Design review of a nanobody against Enterococcus casseliflavus BamE

The target was the outer membrane protein assembly factor BamE of Enterococcus casseliflavus: MPRRWNRTVTKDLLHQLQEGMSCDQVLEIMGGLPSWRLAILGVESNAWINQEGEAIIVTLSNRTVTGVTWHDQFSETEVK

The starting binder was a 124-residue nanobody: QVQLQESGGGLVQAGGSLRLSCTVSGRTSSVPFMGWFRQAAGKGREFVAAMFLPLGETYHTDSVKGRFTISKDSAKNTMYLQMNSLKPEDTAVYYCAHQRGPYGDVDDLDNFNWGQGTQVTVSS

Here is the predicted structure of the unmutated complex.
Amino acid sequence: MPRRWNRTVTKDLLHQLQEGMSCDQVLEIMGGLPSWRLAILGVESNAWINQEGEAIIVTLSNRTVTGVTWHDQFSETEVK
Amino acid sequence: QVQLQESGGGLVQAGGSLRLSCTVSGRTSSVPFMGWFRQAAGKGREFVAAMFLPLGETYHTDSVKGRFTISKDSAKNTMYLQMNSLKPEDTAVYYCAHQRGPYGDVDDLDNFNWGQGTQVTVSS
């Protein structure tokens, strides 16, 4: 199968993600690297964000998915 | 660059409470992560607590879990660390931190922008 890059973040992709998946399985479903990642205390939080501000957040522990969350108001603003 | 200003430190007896504030100005990174680190005299700077600002999800190191609470007031561009049941071991300079780029690790101090720090001293 051809590789997919920059897939649009959707609820259909969210529903393909399950706890227990490996990091490689998540990357294959999402079609590429996350927009944002932070490693905290042995946990990785990863976000794929589309242009509409919708996001899928995948949390991994020990390289295995432990949580998947949808967010529909992700935005960044300059803070003064 | 993001500018961070901490306040609220001081001297408190063991068992007491303090609330630290971090006021944020300037440009943020593409992914807004903010948190608190601390540095005891003669030791390295270590992670305390963090918030992923868009979702409000919080993270705490084990030694402060249940005692410290991170929160925000978006209208004031201010993040807080409520510290309860303080112990002498919590004595440190506390730093507000902002993740600089889209990929980071709390164990890599170069991944963050820092405030000047505020001293917290807990006496027995």
């Amino acid at each position: 199968m051809p590789r997919r890059w920059n897939r649009t973040v959707t609820k259909d992709l969210l529903h393909q993600l399950q706890e227990g998946m490996s990091c490689d399985q998540v990357l294959e479903i999402m079609g590429g690297l996350p927009s944002w990642r932070l490693a905290i205390l042995g946990v990785e939080s990863n976000a794929w964000i589309n242009q509409e501000g919708e996001a899928i957040i995948v949390t991994l522990s020990n390289r295995t998915v432990t949580g998947v969350t949808w967010h529909d108001q992700f935005s960044e603003t300059e803070v003064k | 660059q993001v500018q961070l200003q901490e306040s609220g430190g001081g001297l408190v007896q063991a068992g007491g409470s303090l609330r630290l504030s971090c006021t944020v100005s300037g440009r943020t990174s593409s992914v807004p992560f903010m948190g608190w680190f601390r540095q005891a005299a003669g030791k390295g700077r270590e992670f305390v607590a963090a918030m992923f600002l868009p979702l409000g999800e919080t993270y705490h190191t084990d030694s402060v879990k249940g005692r410290f609470t991170i929160s925000k007031d978006s209208a004031k561009n201010t993040m807080y660390l409520q510290m309860n049941s303080l112990k002498p071991e919590d004595t440190a300079v506390y730093y507000c931190a902002h993740q600089r780029g889209p990929y980071g690790d709390v164990d890599d101090l170069d991944n963050f922008n820092w405030g000047q720090g505020t001293q917290v001293t807990v006496s027995s």

The site centered on the target strand from Ser35 to Ile40. The binder's CDR3 lay along it, with Pro102, Gly104 and Val106 making backbone hydrogen bonds to target Arg37 and Ala39. Binder Phe33 met target Leu38, while binder Phe47 and Tyr59 covered target Ile40. Residues are numbered sequentially along each chain, without an antibody numbering scheme.

Every structure and binding outcome here was computed, and none was measured. Each candidate was built from and compared with the reference, meaning the best design up to that point.

The first candidate combined two mutations, arginine in place of Leu55 in CDR2 and isoleucine in place of Gly104 in CDR3, and predicted binding was much stronger. The binder adopted a different pose. Leu55 had rested against target Ile57 and His71, whereas Arg55 lay against target Thr77 and hydrogen-bonded to its backbone. Ile104 kept the glycine's backbone bonds to target Arg37 and Ala39 and added a nonpolar contact with Leu38. Since both mutations and the pose changed together, the gain could not be assigned to either residue. This candidate became the reference.

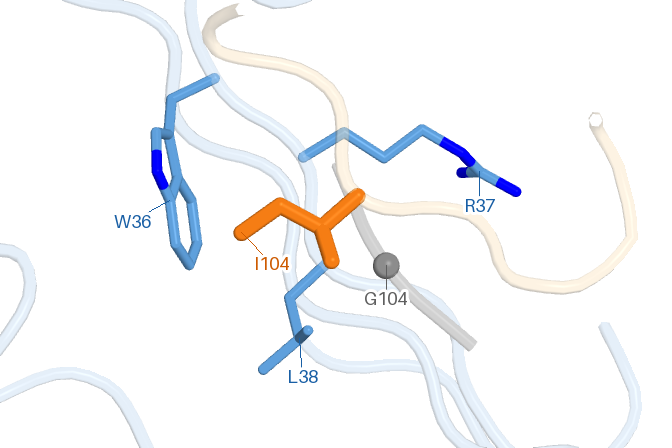
Isoleucine in place of Gly104 near target Trp36, Arg37 and Leu38, with the old side chain in gray, the new one in orange and target residues in blue. These views use one predicted model apiece and draw its polar contacts as dashes; the description keeps to bonds found in a majority of the models.

Valine in place of Ile104 was predicted to be deleterious. Both residues made the same backbone bonds and both touched target Leu38, so no lost contact accounted for the result. Valine is one carbon shorter and may have filled the space beside the leucine less completely. Ile104 stayed.

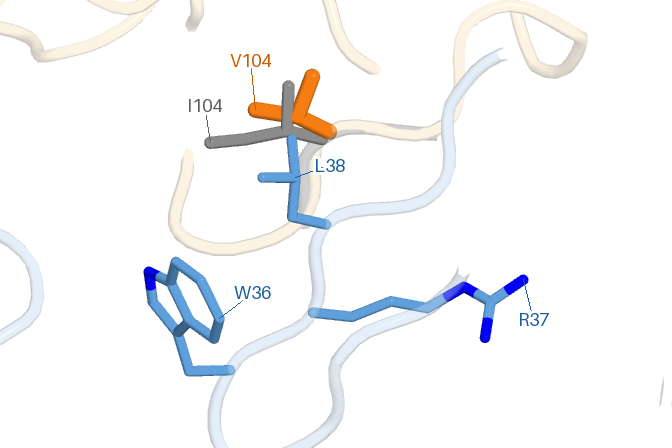
Valine in place of Ile104, with target Trp36, Arg37 and Leu38.

With glutamine in place of Tyr59 in CDR2, predicted binding was far weaker. The tyrosine had lain against target Ile40, and a flexible, polar amide is probably a poor substitute for a ring over that hydrophobic side chain. The candidate could not be placed reliably on the target, so its own contacts were unknown. Tyr59 was retained.

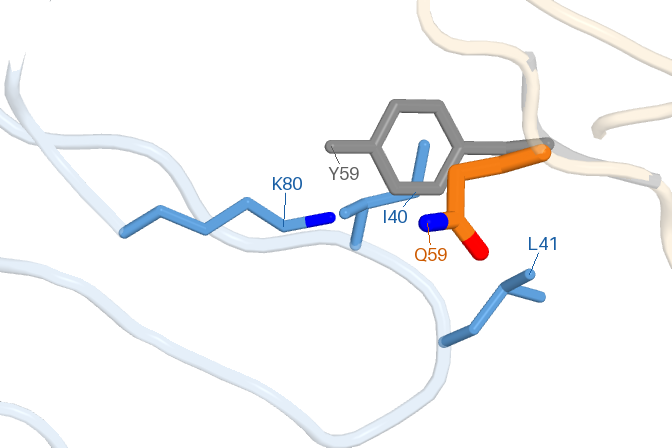
Glutamine in place of Tyr59, overlaid on the reference pose, with target Ile40, Leu41 and Lys80.

Arginine in place of Glu57, also in CDR2, was predicted to stabilize the complex. The glutamate had only grazed target Lys80, while the arginine hydrogen-bonded to that residue's backbone. Binder Ile104 also gained contact with target Trp36. Trading an acid for a base beside a lysine might look unfavorable, but the partner was the main chain, where arginine can donate a hydrogen bond and glutamate cannot. The mutation was carried into the reference.

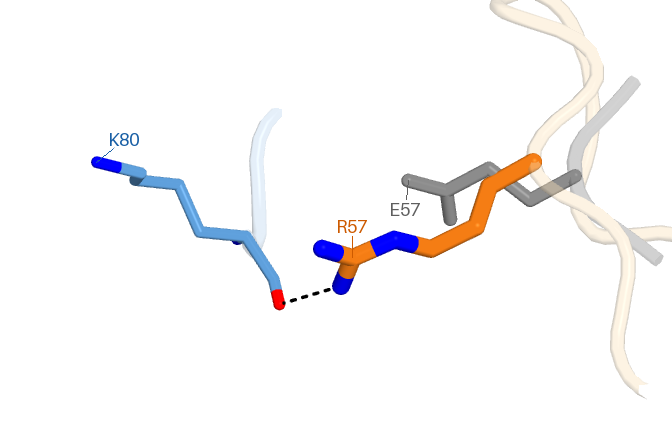
Arginine in place of Glu57, with target Lys80.

Asparagine in place of Asp108 in CDR3 was predicted to be neutral. Neither residue had a persistent contact with the target, which probably explained why removing the charge mattered so little. Binder Phe52 lost its contact with target Trp36, at no evident cost. The reference was unchanged.

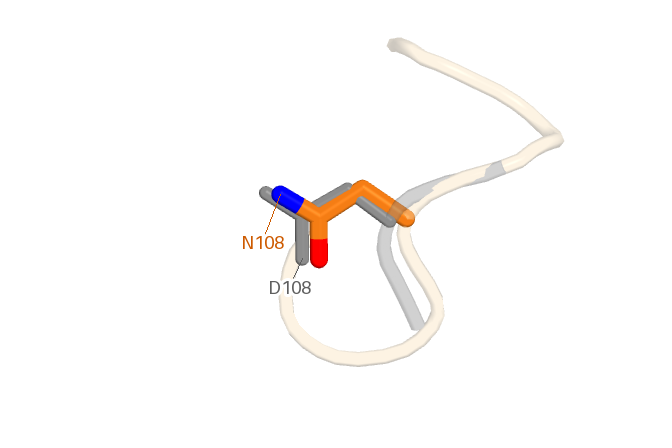
Asparagine in place of Asp108, with no target residue near enough to be drawn.

Predicted binding was weaker with aspartate in place of Pro54 in CDR2. The proline had sat against target Thr77, which the aspartate hardly reached. The surrounding contacts were reshuffled: binder Phe52 moved from target Trp36 to Leu38, and binder Arg55 gained contact with target Thr77 and a bond to the Glu76 backbone. However, binder Arg57 lost its bond to target Lys80, and Ile104 parted from Trp36. The proline may have held the loop in a useful shape, and an acid was perhaps ill suited to a stretch bearing target Glu76 and Glu78. Pro54 was kept.

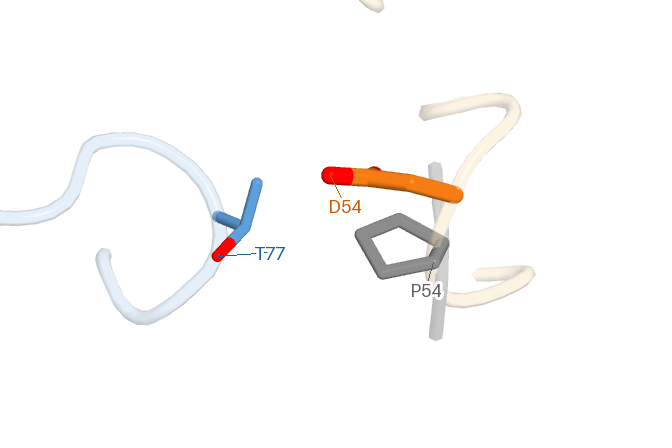
Aspartate in place of Pro54, with target Thr77.

Arginine in place of Pro32 in CDR1 was predicted to be beneficial. The proline had simply touched target Glu76, whereas the arginine kept that contact and added a salt bridge, the likely source of the gain. Binder Phe52, Pro54 and Arg55 also picked up contacts with target Leu38, Glu76 and Thr77, respectively. Against this, binder Gln99 gave up a hydrogen bond to Glu76, and Ile104 no longer touched Trp36. This candidate took over as the reference.

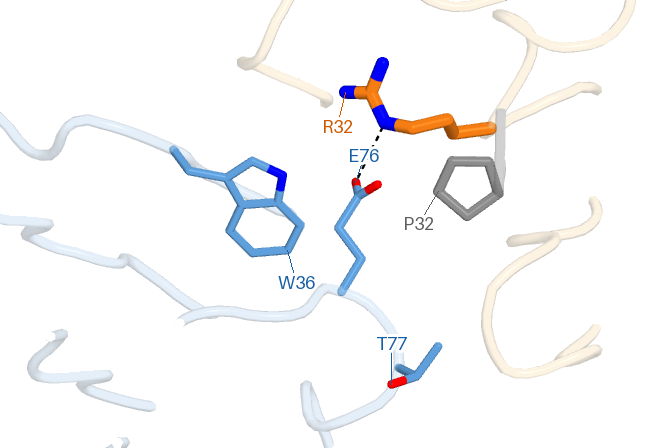
Arginine in place of Pro32, with target Trp36, Glu76 and Thr77.

Asparagine in place of Phe52 in CDR2 was predicted to destabilize the complex severely. The phenylalanine had spanned target Trp36, Leu38 and Glu76, linking the strand to the helical stretch near the end of the chain. The small, polar asparagine managed only a glancing contact with Leu38, presumably leaving this largely hydrophobic patch poorly covered. It was not adopted.

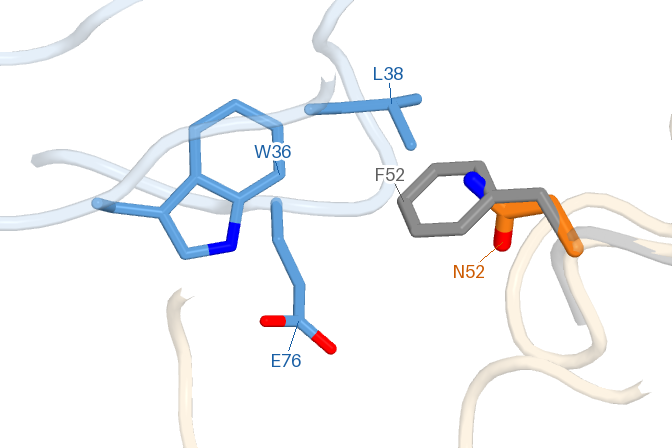
Asparagine in place of Phe52, with target Trp36, Leu38 and Glu76.

Leucine in place of Phe52 also made predicted binding much weaker. It held on to target Leu38 but reached neither Trp36 nor Glu76. Binder Pro54 came away from Glu76 as well, and Arg55 lost the hydrogen bond it made to the target Val79 backbone in the reference. Hydrophobic character alone was apparently insufficient, and the phenylalanine stayed.

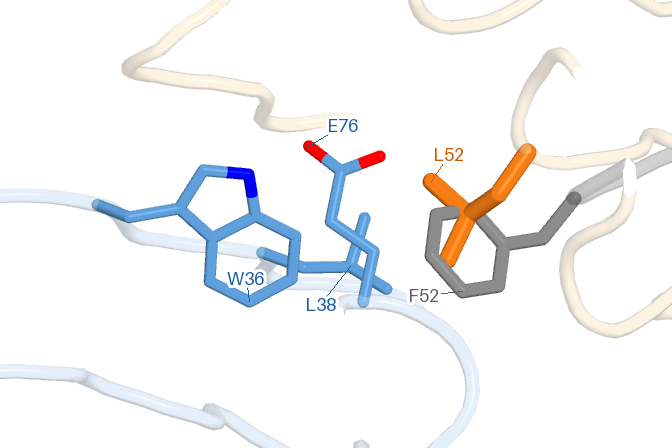
Leucine in place of Phe52, with target Trp36, Leu38 and Glu76.

Isoleucine in place of Phe52 was predicted to be strongly deleterious and was likewise set aside. It contacted target Ile40 instead of the phenylalanine's partners, while binder Pro54 lost Glu76 and Arg55 lost both Thr77 and Val79. Taken together, the substitutions at this position suggested that a broad, flat ring was needed to bridge the site and support the neighboring CDR2 contacts.

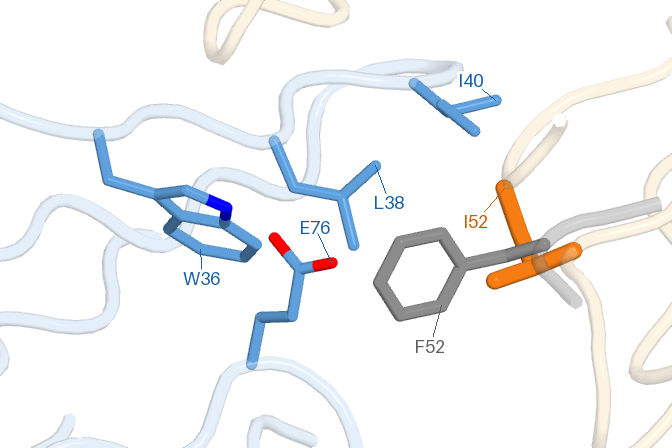
Isoleucine in place of Phe52, with target Trp36, Leu38, Ile40 and Glu76.

For tyrosine in place of Arg55, predicted binding was weaker. The tyrosine still hydrogen-bonded to the target Val79 backbone, but it leaned on Val79 where the arginine had leaned on Thr77. The bond alone therefore did not seem to capture the arginine's value, which may have included its flexibility and its positive charge near the target's glutamates. Arg55 remained.

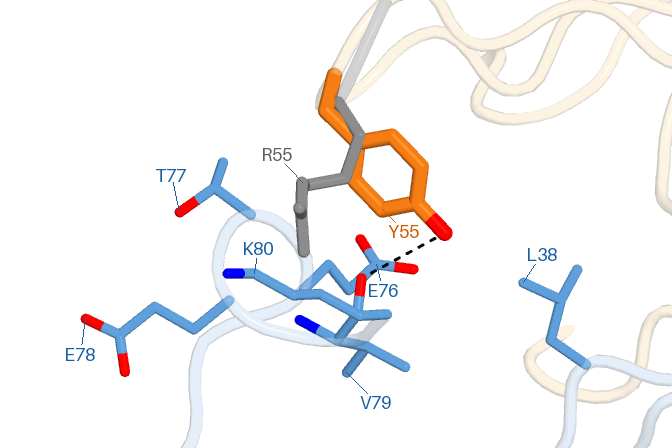
Tyrosine in place of Arg55, with target Leu38 and Glu76 through Lys80.

A large destabilization of the complex was predicted for isoleucine in place of Pro102 in CDR3. Like the proline, it touched target Trp36 and made a backbone bond with Arg37, and the only loss was elsewhere, between binder Arg55 and target Thr77. The contacts did not explain so large an effect. One possibility was that the rigid proline preshaped CDR3 for pairing with the strand. The reference kept it.

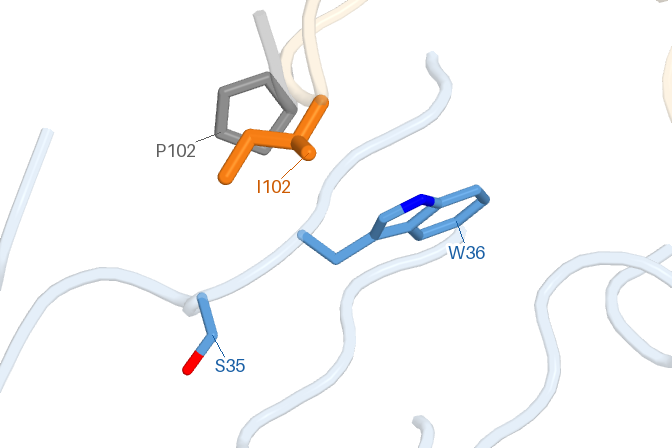
Isoleucine in place of Pro102, with target Ser35 and Trp36.

Lysine in place of Arg57 left predicted binding essentially unchanged. The lysine only brushed target Lys80 and did not reproduce the arginine's backbone bond, although binder Arg55 gained contact with target Val79. This tempered the earlier reading of position 57: the benefit over glutamate may have owed more to charge than to that particular bond. Arg57 was retained.

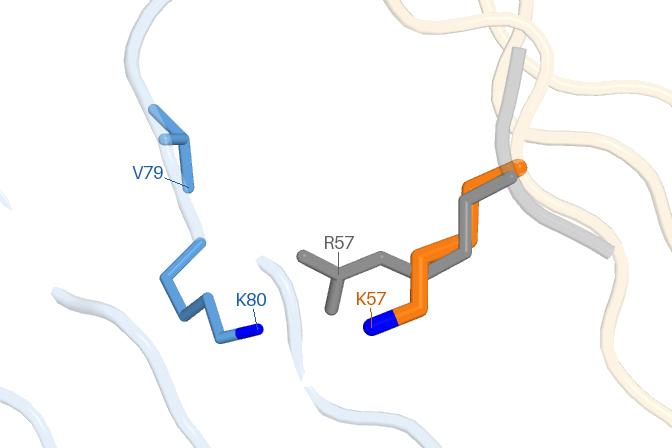
Lysine in place of Arg57, with target Val79 and Lys80.

Tryptophan in place of both Arg55 and Tyr59 gave far weaker predicted binding. Trp55 scarcely met target Thr77 and lacked the arginine's bond to Val79. Trp59 touched more of the target than the tyrosine had, adding Leu38 and Leu41 to Ile40. Yet binder Phe52 lost target Trp36 and Leu38, and Pro54 lost Glu76. The bulky rings may have crowded CDR2 out of position, though neither mutation could be blamed individually. Neither was carried forward.

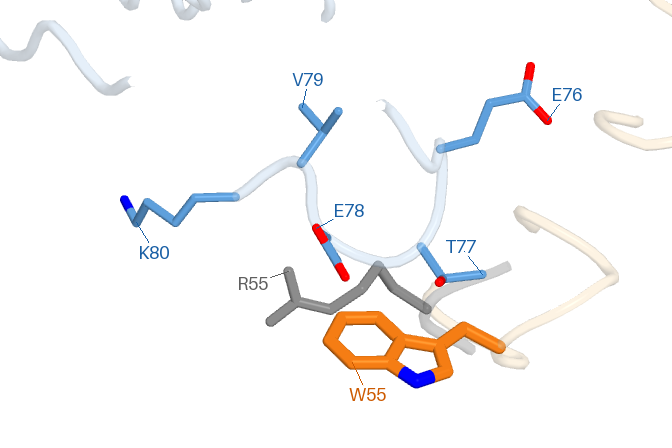
Tryptophan in place of Arg55, with target Glu76 through Lys80.

Glycine in place of Asp105 in CDR3 was predicted to destabilize the complex. The aspartate had formed a salt bridge with target Arg37 and rested against Ala39, while the glycine kept only a faint contact with Ala39. Binder Tyr59 gained target Leu41, but Arg32 was less closely seated on Glu76 and Arg55 left Thr77. Losing the charge pair was the simplest explanation, perhaps compounded by a more flexible loop. Asp105 stayed.

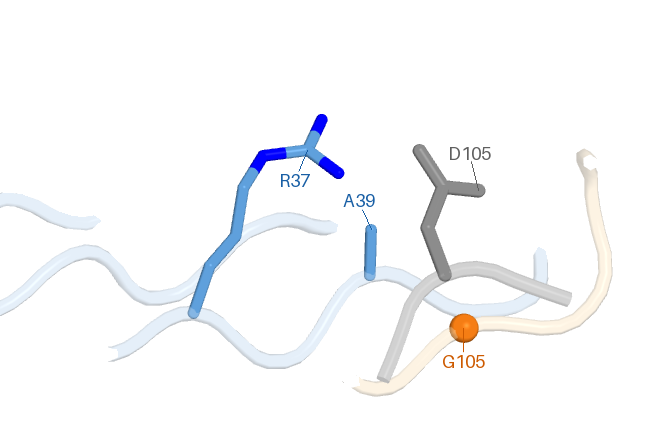
Glycine in place of Asp105, with target Arg37 and Ala39.

Aspartate in place of Pro102 was predicted to be strongly deleterious. It preserved the contact with target Trp36 and the backbone bond to Arg37, and it formed a new salt bridge with target Arg3, but its charge also sat close to target Glu76. Binder Phe33 gained Leu38, while Arg32 loosened against Glu76 and Tyr103 lost both its contact with Trp36 and its bond to the Pro34 backbone. Repulsion may have contributed, but the uncharged isoleucine had also fared badly, pointing to loss of the proline as the shared cause. The reference stood.

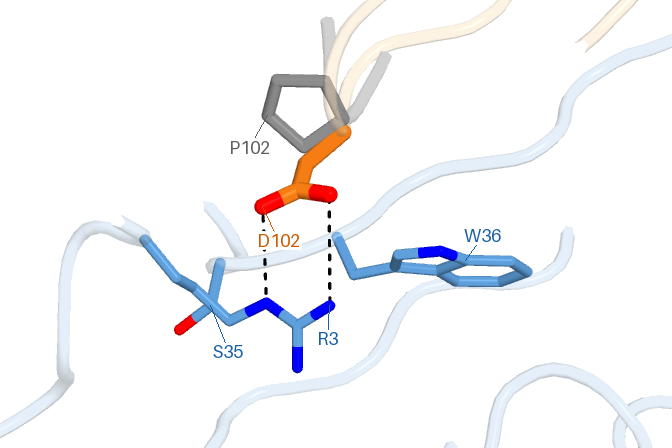
Aspartate in place of Pro102, with target Arg3, Ser35 and Trp36.

The best design overall carried arginine in place of Pro32, Leu55 and Glu57, and isoleucine in place of Gly104. Its interface was modelled with confidence, and its predicted binding was much stronger than that of the starting nanobody.

Its sequence was: QVQLQESGGGLVQAGGSLRLSCTVSGRTSSVRFMGWFRQAAGKGREFVAAMFLPRGRTYHTDSVKGRFTISKDSAKNTMYLQMNSLKPEDTAVYYCAHQRGPYIDVDDLDNFNWGQGTQVTVSS

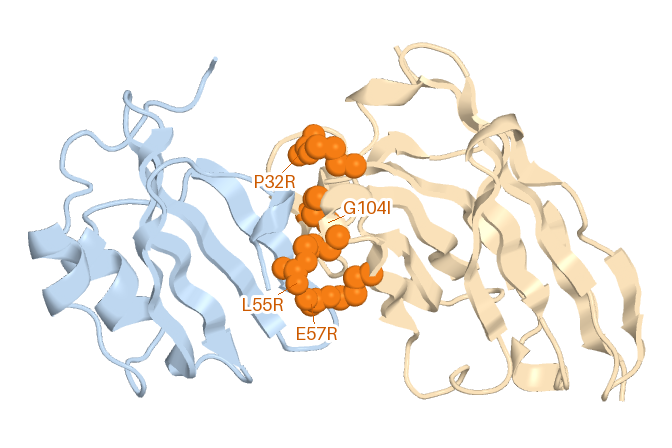
The whole final complex, with the target in pale blue, the binder in pale orange and side chains that differ from the start as orange spheres.

Against this target, the predictions favored a CDR3 whose backbone paired with target Arg37 and Ala39, with proline at binder position 102, isoleucine at 104 beside target Leu38, and aspartate at 105 opposite Arg37. They favored aromatic cover for the strand's hydrophobic residues, with binder Phe52 across Trp36 and Leu38, and Tyr59 over Ile40. Phe33, Phe47, Tyr103 and Val106 also lined this surface but were never varied. Toward target Glu76 through Lys80, the preference was for Pro54 and for positive side chains: arginine at 32 and 55, and arginine or lysine at 57.

The predictions disfavored replacing Pro54 or Pro102, bringing acids near target Glu76, giving up the ring at 52 or 59, and trimming the side chain at 104 or 105. They also went against tyrosine at 55 and against tryptophans at 55 and 59 together. Added contacts, even a new salt bridge, did not ensure stronger predicted binding when established ones were disturbed.